Researcher: The target is a cupin type-2 domain-containing protein from Alphaproteobacteria: MKKLNIPAAFDRIPEPWSPHIAARVNSQEVRLAKIEGSFDWHFHDGVDELFFVVKGRFVMRFRDHDVAMEEGDMIVVPANVEHMPVAGEECWVMLVEDAGTRNTGDKVTRLTRSDLPIL

The starting antibody Fv, numbered sequentially along its heavy (HC) and light (LC) chains, is: VH: QVQLVQSGGEVKKPGASVKVSCKASGYNISRSSYSWVRQAPGQGLEWMGWIVALVDFSKYAQKVQGRVSMTIDTHTSTANMELRSLRSDDTAVYYCAKRGSEDDVNEDEYGEEVWGQGTTVTVSS VL: DVVMTQSPLSLPVTLGQPASISCRSSQSVLNPNGLTYLSWFQQRPGQSPRRLIYKVSNRVSGVPDRFSGSGSGTDFTLKISRVEAEDVGVYYCMQDLDYPLTFGGGTKVEIK

Here is the predicted structure of the unmutated complex.
Amino acid sequence: MKKLNIPAAFDRIPEPWSPHIAARVNSQEVRLAKIEGSFDWHFHDGVDELFFVVKGRFVMRFRDHDVAMEEGDMIVVPANVEHMPVAGEECWVMLVEDAGTRNTGDKVTRLTRSDLPIL
Amino acid sequence: QVQLVQSGGEVKKPGASVKVSCKASGYNISRSSYSWVRQAPGQGLEWMGWIVALVDFSKYAQKVQGRVSMTIDTHTSTANMELRSLRSDDTAVYYCAKRGSEDDVNEDEYGEEVWGQGTTVTVSS
Amino acid sequence: DVVMTQSPLSLPVTLGQPASISCRSSQSVLNPNGLTYLSWFQQRPGQSPRRLIYKVSNRVSGVPDRFSGSGSGTDFTLKISRVEAEDVGVYYCMQDLDYPLTFGGGTKVEIK
Repeated sequence: MKKLNIPAAFDRIPEPWSPHIAARVNSQEVRLAKIEGSFDWHFHDGVDELFFVVKGRFVMRFRDHDVAMEEGDMIVVPANVEHMPVAGEECWVMLVEDAGTRNTGDKVTRLTRSDLPIL
Repeated sequence: QVQLVQSGGEVKKPGASVKVSCKASGYNISRSSYSWVRQAPGQGLEWMGWIVALVDFSKYAQKVQGRVSMTIDTHTSTANMELRSLRSDDTAVYYCAKRGSEDDVNEDEYGEEVWGQGTTVTVSS
Repeated sequence: DVVMTQSPLSLPVTLGQPASISCRSSQSVLNPNGLTYLSWFQQRPGQSPRRLIYKVSNRVSGVPDRFSGSGSGTDFTLKISRVEAEDVGVYYCMQDLDYPLTFGGGTKVEIK
């Protein structure tokens, strides 16, 4: 059993779009990531994904609308729903999703991380 | 009532720049994203890019990448598109359009999409 | 780029009669999530474009039910069941799967 201070843990995340495993709770994995710029359109087959803003802001783009995400906001993106996070400046997010979920979702891209660091 | 009102038509020479303005009323400009689309005379529509206002992030069509800048001015509630190094094939009507956000009440997708009236830009020597 | 090809280029119709417009994409616009990102726009004379249909067959709120969309794969159709005078204009299909977002060349609907 190990306590993690989430804001402080981001000091150990050097690059945007590099999810780090913070904890596991049963089959769910808690990840921390810095985001900056735009990600690619993607979805997670059969996996819901929770986003929580620890610091900063981003916009979650959906195909027909946008959802503004500011510090303290949380959203669950349902399985198979295409989304694209967009941040102008570095934003700190916590993710909750099934263990083993690919960070780039349905696609393998230059942003795909095959081994996630453990905090 | 949500409206986008664009700046007036302009005549420019090749090599110049043009700035097309799109003034928003009836909602908070910083809570939405804006697309720019142009239409050359007698031609179809061409997507130029979008800007996400809250985070000031833009994506441009490759064809205009390097010549276009899209910005938001929250003080004047205005989205702006600047196109530099104008060429005769940039002659077109330029449209701005906004998309919905979580603040909009709607029962279907795209119901809150709004287009400006268009701005004619003519590039001639 | 995904090329969107419309036919016909010009479609003269009699008031009250049906109209049918075809759109073909150069590649599938089907997302692996099972959704097809194909929209139809209307541009009345002297006006800005307006989205009528999204995801192949869904009408935007406020669009009359005489407009319907169908199709799959690379072949799509917009139908107007009974053309009214206000339906005069140019109709465009658009794909919203891949950047750059691309439109068809348009079909001009006019009353004969």

Modeller: Every structure and binding outcome here is a computed prediction, not a laboratory measurement.

Researcher: Does the antibody bind better with HC V55L and LC D96Q?

Modeller: No, it is predicted to bind far worse. In the parent sequence, HC Val55 rests against target residues 57–59, Val86 and Ala87, while LC Asp96 forms a salt bridge with target Arg63. The variant has no reliable pose, so the effects of added bulk and lost charge cannot be separated.

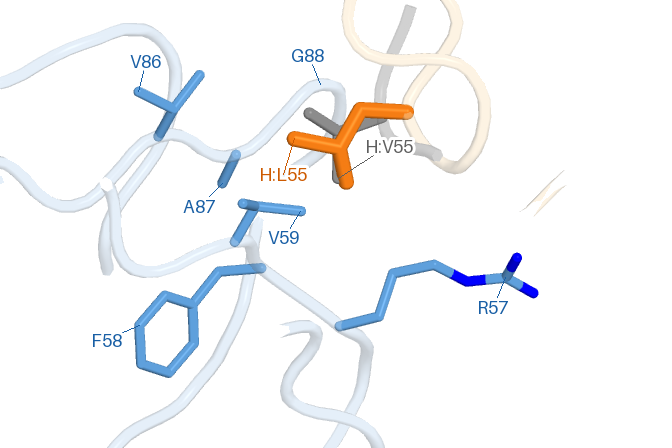
HC V55L by target Arg57, Val59 and Val86, with the old side chain gray, the new one orange and the target blue. Throughout, dashed lines are the polar contacts of just the one model drawn; a bond that most other predictions lack is treated as absent in the text.

Researcher: Does HC F57V enhance binding?

Modeller: No, predicted binding is about the same, and the parent sequence stays. Valine keeps this CDR-H2 position's contact with target Val86 but loses Gly37 and Ser38, suggesting that reaching their loop adds little.

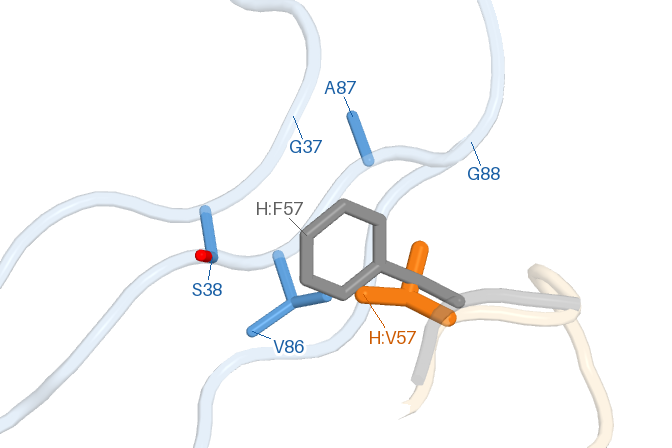
HC F57V near target Gly37, Ser38 and Val86.

Researcher: Would HC G100A impair recognition?

Modeller: No, predicted recognition improves, and this becomes the parent sequence. The CDR-H3 alanine keeps the backbone hydrogen bond with target Asp66 and adds packing against His65. HC Glu109 also leaves the like-charged target Asp64, so both a closer fit and less repulsion may help.

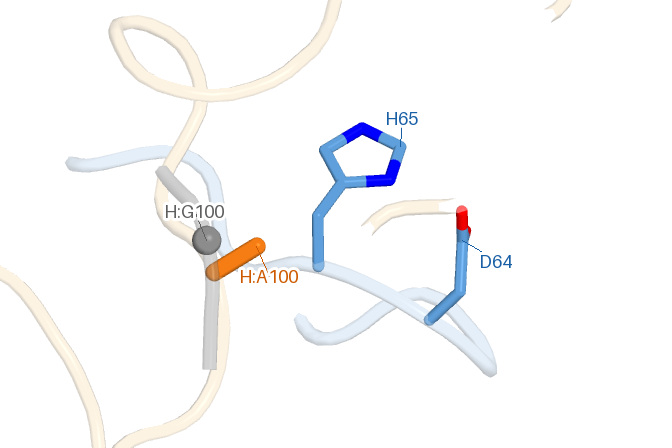
HC G100A beside target Asp64 and His65.

Researcher: After HC V52L, LC N31S and LC V56L, does it attach better?

Modeller: Yes, it is predicted to attach better, and all three carry forward. The longer HC Leu52 keeps target Val59 and Arg61 and also reaches Val86. LC Ser31 preserves a hydrogen bond to target Glu82, while LC position 56 has no stable contact either way. Fuller coverage of the hydrophobic strand surface is plausible, but no mutation is isolated.

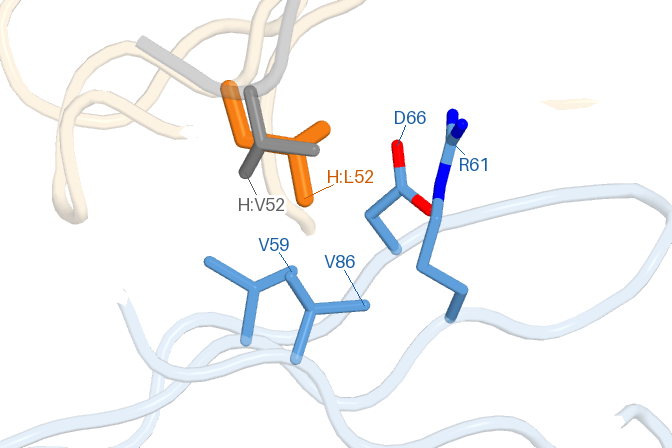
HC V52L among target Val59, Arg61 and Val86.

Researcher: On this parent sequence, does HC F57V retain less affinity?

Modeller: No, predicted affinity is about the same, and phenylalanine stays. Valine again holds target Val86 without Gly37 or Ser38, so the ring still looks dispensable.

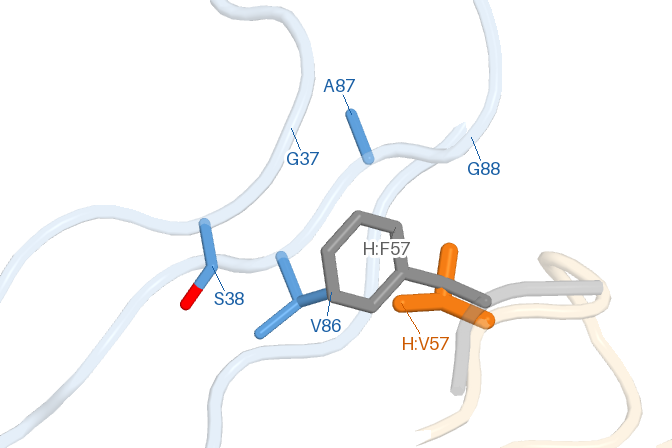
HC F57V with target Gly37, Ser38 and Val86.

Researcher: Is binding better with HC R99S?

Modeller: No, it is predicted to be worse. HC Arg99 in CDR-H3 forms a salt bridge with target Asp66, which the short, neutral serine only grazes. That pairing apparently outweighs the cost of placing a positive charge near target Arg61.

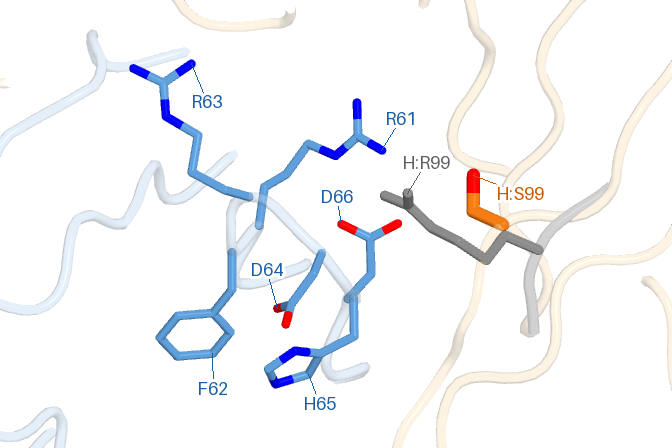
HC R99S beside target Arg61 through Asp66.

Researcher: Do HC L52Y and LC Y37Q enhance binding?

Modeller: No, they reduce predicted binding. HC Tyr52 keeps target Val59 but trades Arg61 and Val86 for Asp66. LC Gln37 keeps target Arg63 but loses both packing and a hydrogen bond with Glu82. A large, polar-tipped ring may suit the leucine site poorly, though either mutation could contribute.

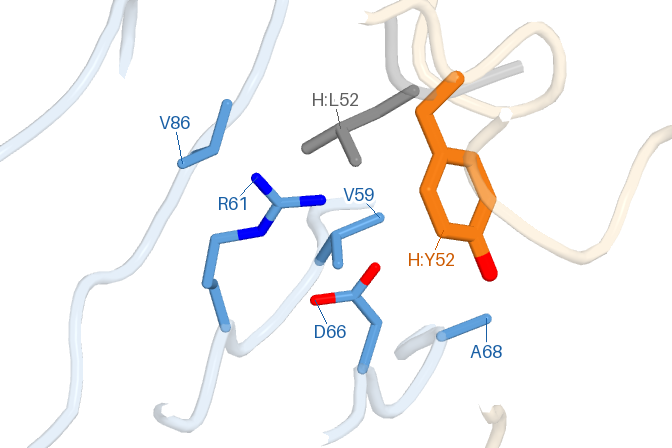
HC L52Y near target Val59, Arg61, Asp66 and Val86.

Researcher: Would LC Y37S alone impair recognition?

Modeller: No, predicted recognition stays steady, and the parent sequence is kept. Serine loses target Glu82 and scarcely reaches Arg63. This tolerance points toward HC Tyr52 as the previous variant's problem, although serine and glutamine need not behave alike.

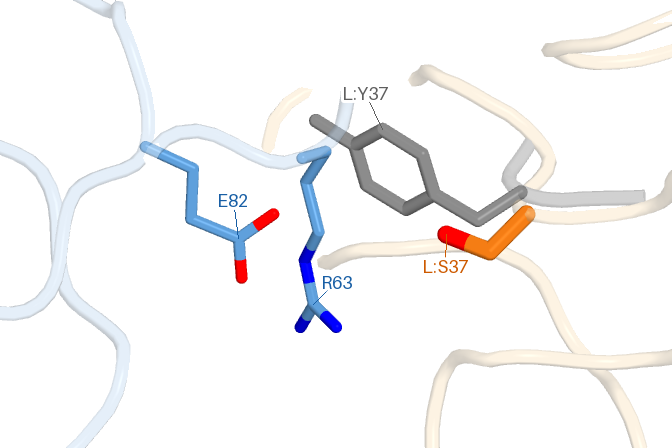
LC Y37S beside target Arg63 and Glu82.

Researcher: Does it attach better after HC S33Q, HC S101R and LC S31Y?

Modeller: No, it is predicted to attach far less well. Three serine hydrogen bonds disappear: HC Ser33 to target Asp66, HC Ser101 to the target Ala68 backbone, and LC Ser31 to target Glu82. The new tyrosine lies against Glu82, but the other replacements make little or no contact. Larger side chains may be unable to reproduce these short-range bonds.

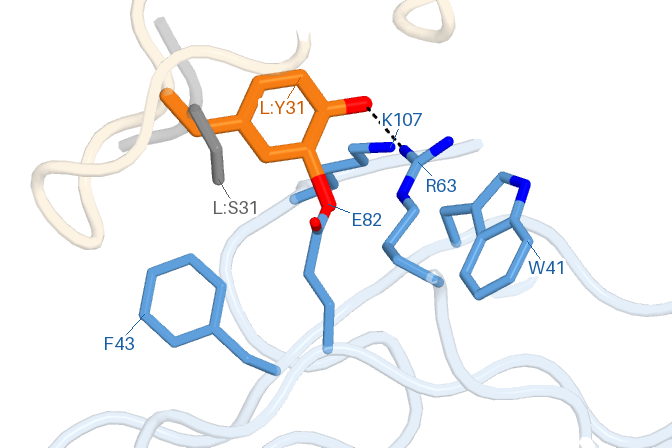
LC S31Y near target Trp41, Phe43 and Glu82.

Researcher: Does the variant with HC L54F, HC S101N and LC Y99H retain less affinity?

Modeller: No, expected affinity is similar, and none is adopted. HC Phe54 keeps leucine's contacts and adds target Met69, while HC Asn101 loses the bond to target Ala68. LC His99 gives up only marginal contacts. Small gains and losses may cancel.

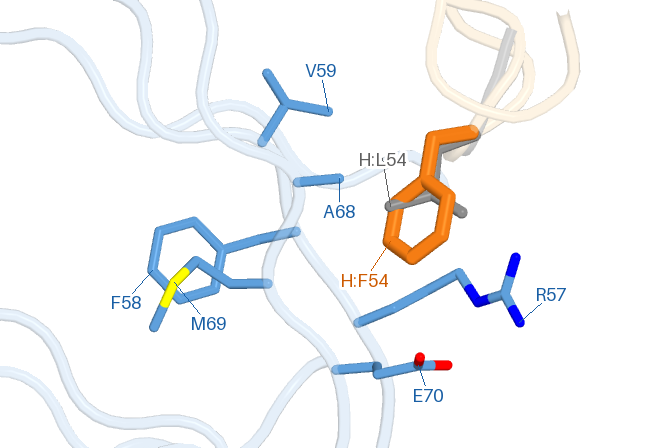
HC L54F by target Arg57, Val59, Ala68 and Met69.

Researcher: Does it bind better with HC N28D and LC P32G?

Modeller: Yes, predicted binding is better, and both join the parent sequence. HC position 28 has no stable target contact before or after, and LC Gly32 largely surrenders proline's packing against target Phe43. The contacts do not explain this gain.

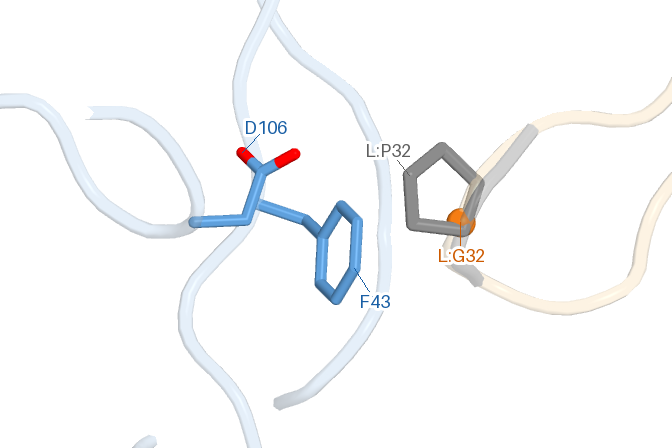
LC P32G near target Phe43 and Asp106.

Researcher: Do HC S33D, HC F57Y and LC G32H enhance binding?

Modeller: No, they sharply reduce predicted binding. HC Asp33 gains a salt bridge with target Arg61, but puts a negative charge beside Asp66, serine's former hydrogen-bond partner. HC Tyr57 keeps phenylalanine's contacts, and LC His32 restores packing with target Phe43. Repulsion between the aspartates is a likely, unproven cause.

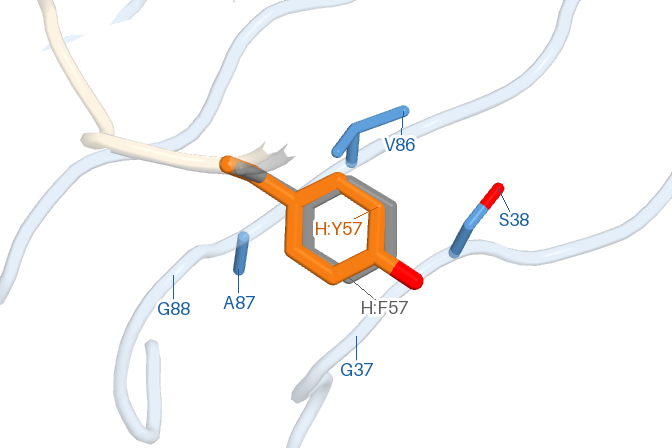
HC F57Y beside target Gly37, Ser38 and Val86.

Researcher: Would LC D96A with LC L97E impair recognition?

Modeller: No, modelled recognition holds steady, and neither is kept. Both CDR-L3 positions still bond to target Arg63 through their backbones, which needs no particular side chain. LC Glu97 adds a salt bridge to that arginine, perhaps offset by its proximity to target Glu82.

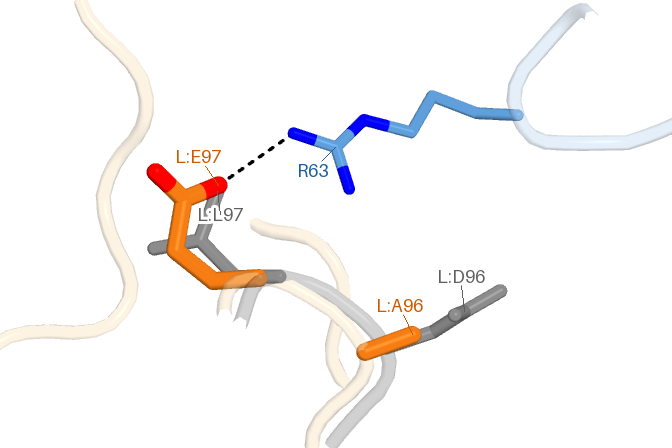
LC L97E and LC D96A with target Arg63.

Researcher: After LC Y54F and LC L97Y, does it attach better?

Modeller: Yes, predicted attachment improves, making this the parent sequence. The framework residue LC Phe54 meets target Asp64 as tyrosine does. LC Tyr97 keeps its backbone bond and adds packing against target Arg63, and aromatic rings often pair well with arginine. HC Arg99 also gains bonds to the backbone of target Phe62 and Arg63. Either mutation may contribute.

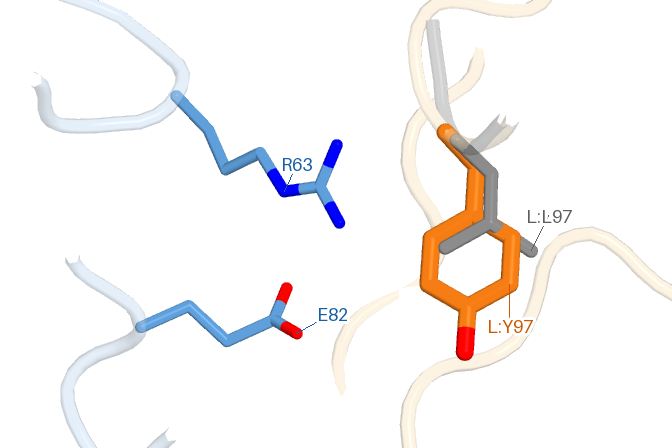
LC L97Y beside target Arg63 and Glu82.

Researcher: Does the variant with HC Y110S and HC G111N retain less affinity?

Modeller: Yes, it is predicted to retain less. HC Tyr110 lies against target Asp64 and His65, and HC Gly111 shares a backbone hydrogen bond with Asp64. Neither replacement maintains contact, suggesting that CDR-H3 needs the ring, glycine's flexibility, or both.

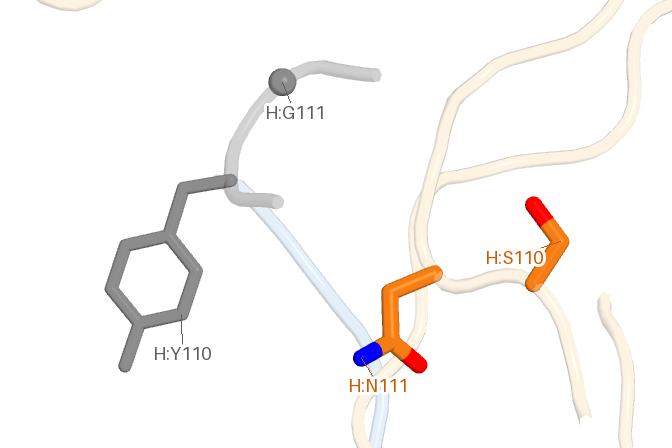
HC Y110S and HC G111N, with the old binder overlaid on the new pose.

Researcher: Is binding better with HC V55S and HC F57W?

Modeller: No, it is computed to be worse. HC Ser55 bonds to the target Val86 backbone but abandons valine's packing along target residues 57–59. HC Trp57 meets the same residues as phenylalanine. Lost hydrophobic contact may be responsible, although tryptophan's bulk could matter too.

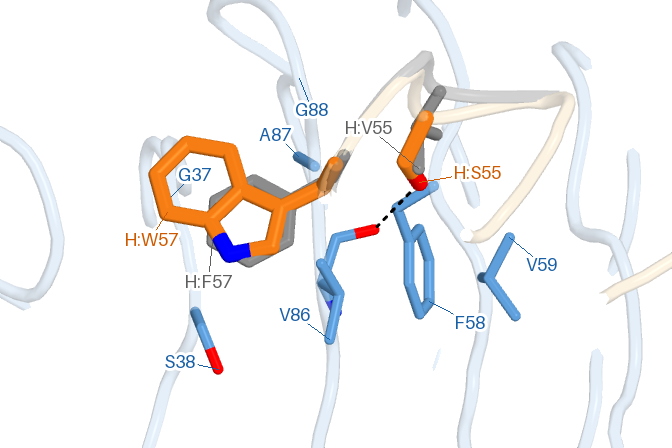
HC V55S and HC F57W near target Ser38, Val59 and Val86.

Researcher: Would HC Y34I impair recognition?

Modeller: Yes, predicted recognition is severely impaired. Neither residue contacts the target consistently, yet HC Trp50 loses target Met84, and HC Arg99 and HC Tyr110 lose interactions with target His65. The tyrosine may support the binding loops from within.

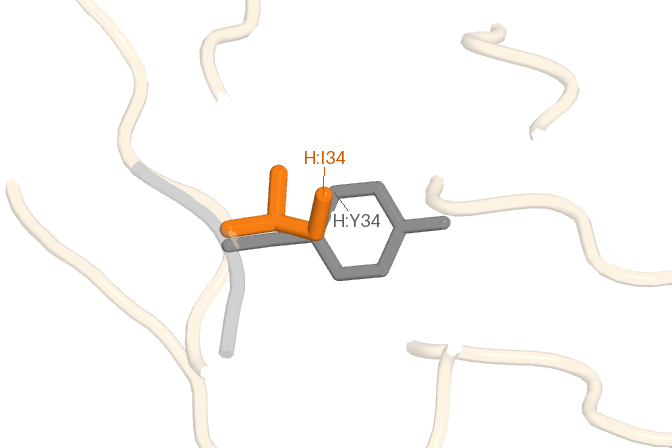
HC Y34I, with no target residue close enough to show.

Researcher: Which design is best overall?

Modeller: The one carrying HC N28D, V52L and G100A with LC N31S, P32G, Y54F, V56L and L97Y. Its interface is confidently modelled, and it is predicted to bind far better than the start: VH: QVQLVQSGGEVKKPGASVKVSCKASGYDISRSSYSWVRQAPGQGLEWMGWILALVDFSKYAQKVQGRVSMTIDTHTSTANMELRSLRSDDTAVYYCAKRASEDDVNEDEYGEEVWGQGTTVTVSS VL: DVVMTQSPLSLPVTLGQPASISCRSSQSVLSGNGLTYLSWFQQRPGQSPRRLIFKLSNRVSGVPDRFSGSGSGTDFTLKISRVEAEDVGVYYCMQDYDYPLTFGGGTKVEIK

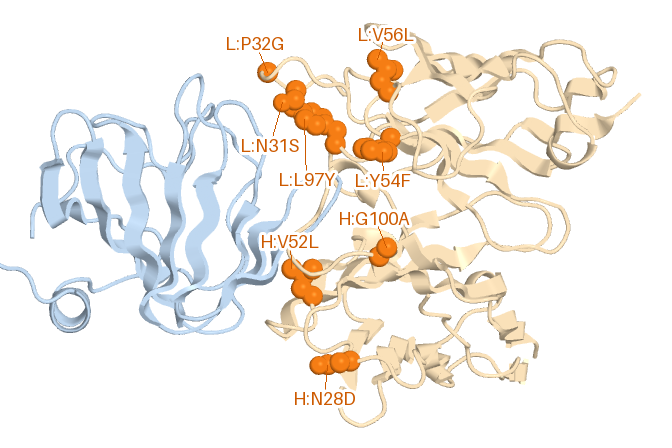
The final complex, with the target pale blue, the binder pale orange and mutated side chains as orange spheres.

Researcher: What does this target want from a binder?

Modeller: The predictions favor aliphatic side chains over target Val59 and Val86, with leucine at HC 52 and valine at HC 55. Along target Arg63 to Asp66, they favor HC Arg99 for its salt bridge, a small, neutral HC Ser33, and alanine over glycine at HC 100. HC Tyr110, HC Gly111 and an aromatic LC Tyr97 also grip that stretch, while LC Ser31 bonds to target Glu82. Apart from HC 99 and 100, these preferences are inferred from combined mutations.

HC 57 and LC 37 tolerate smaller side chains. The predictions argue against an acid beside target Asp66, enlarging the hydrogen-bonding serines together, polar replacements over the hydrophobic strands, and disturbing HC Tyr34, which appears to matter without steadily touching the target.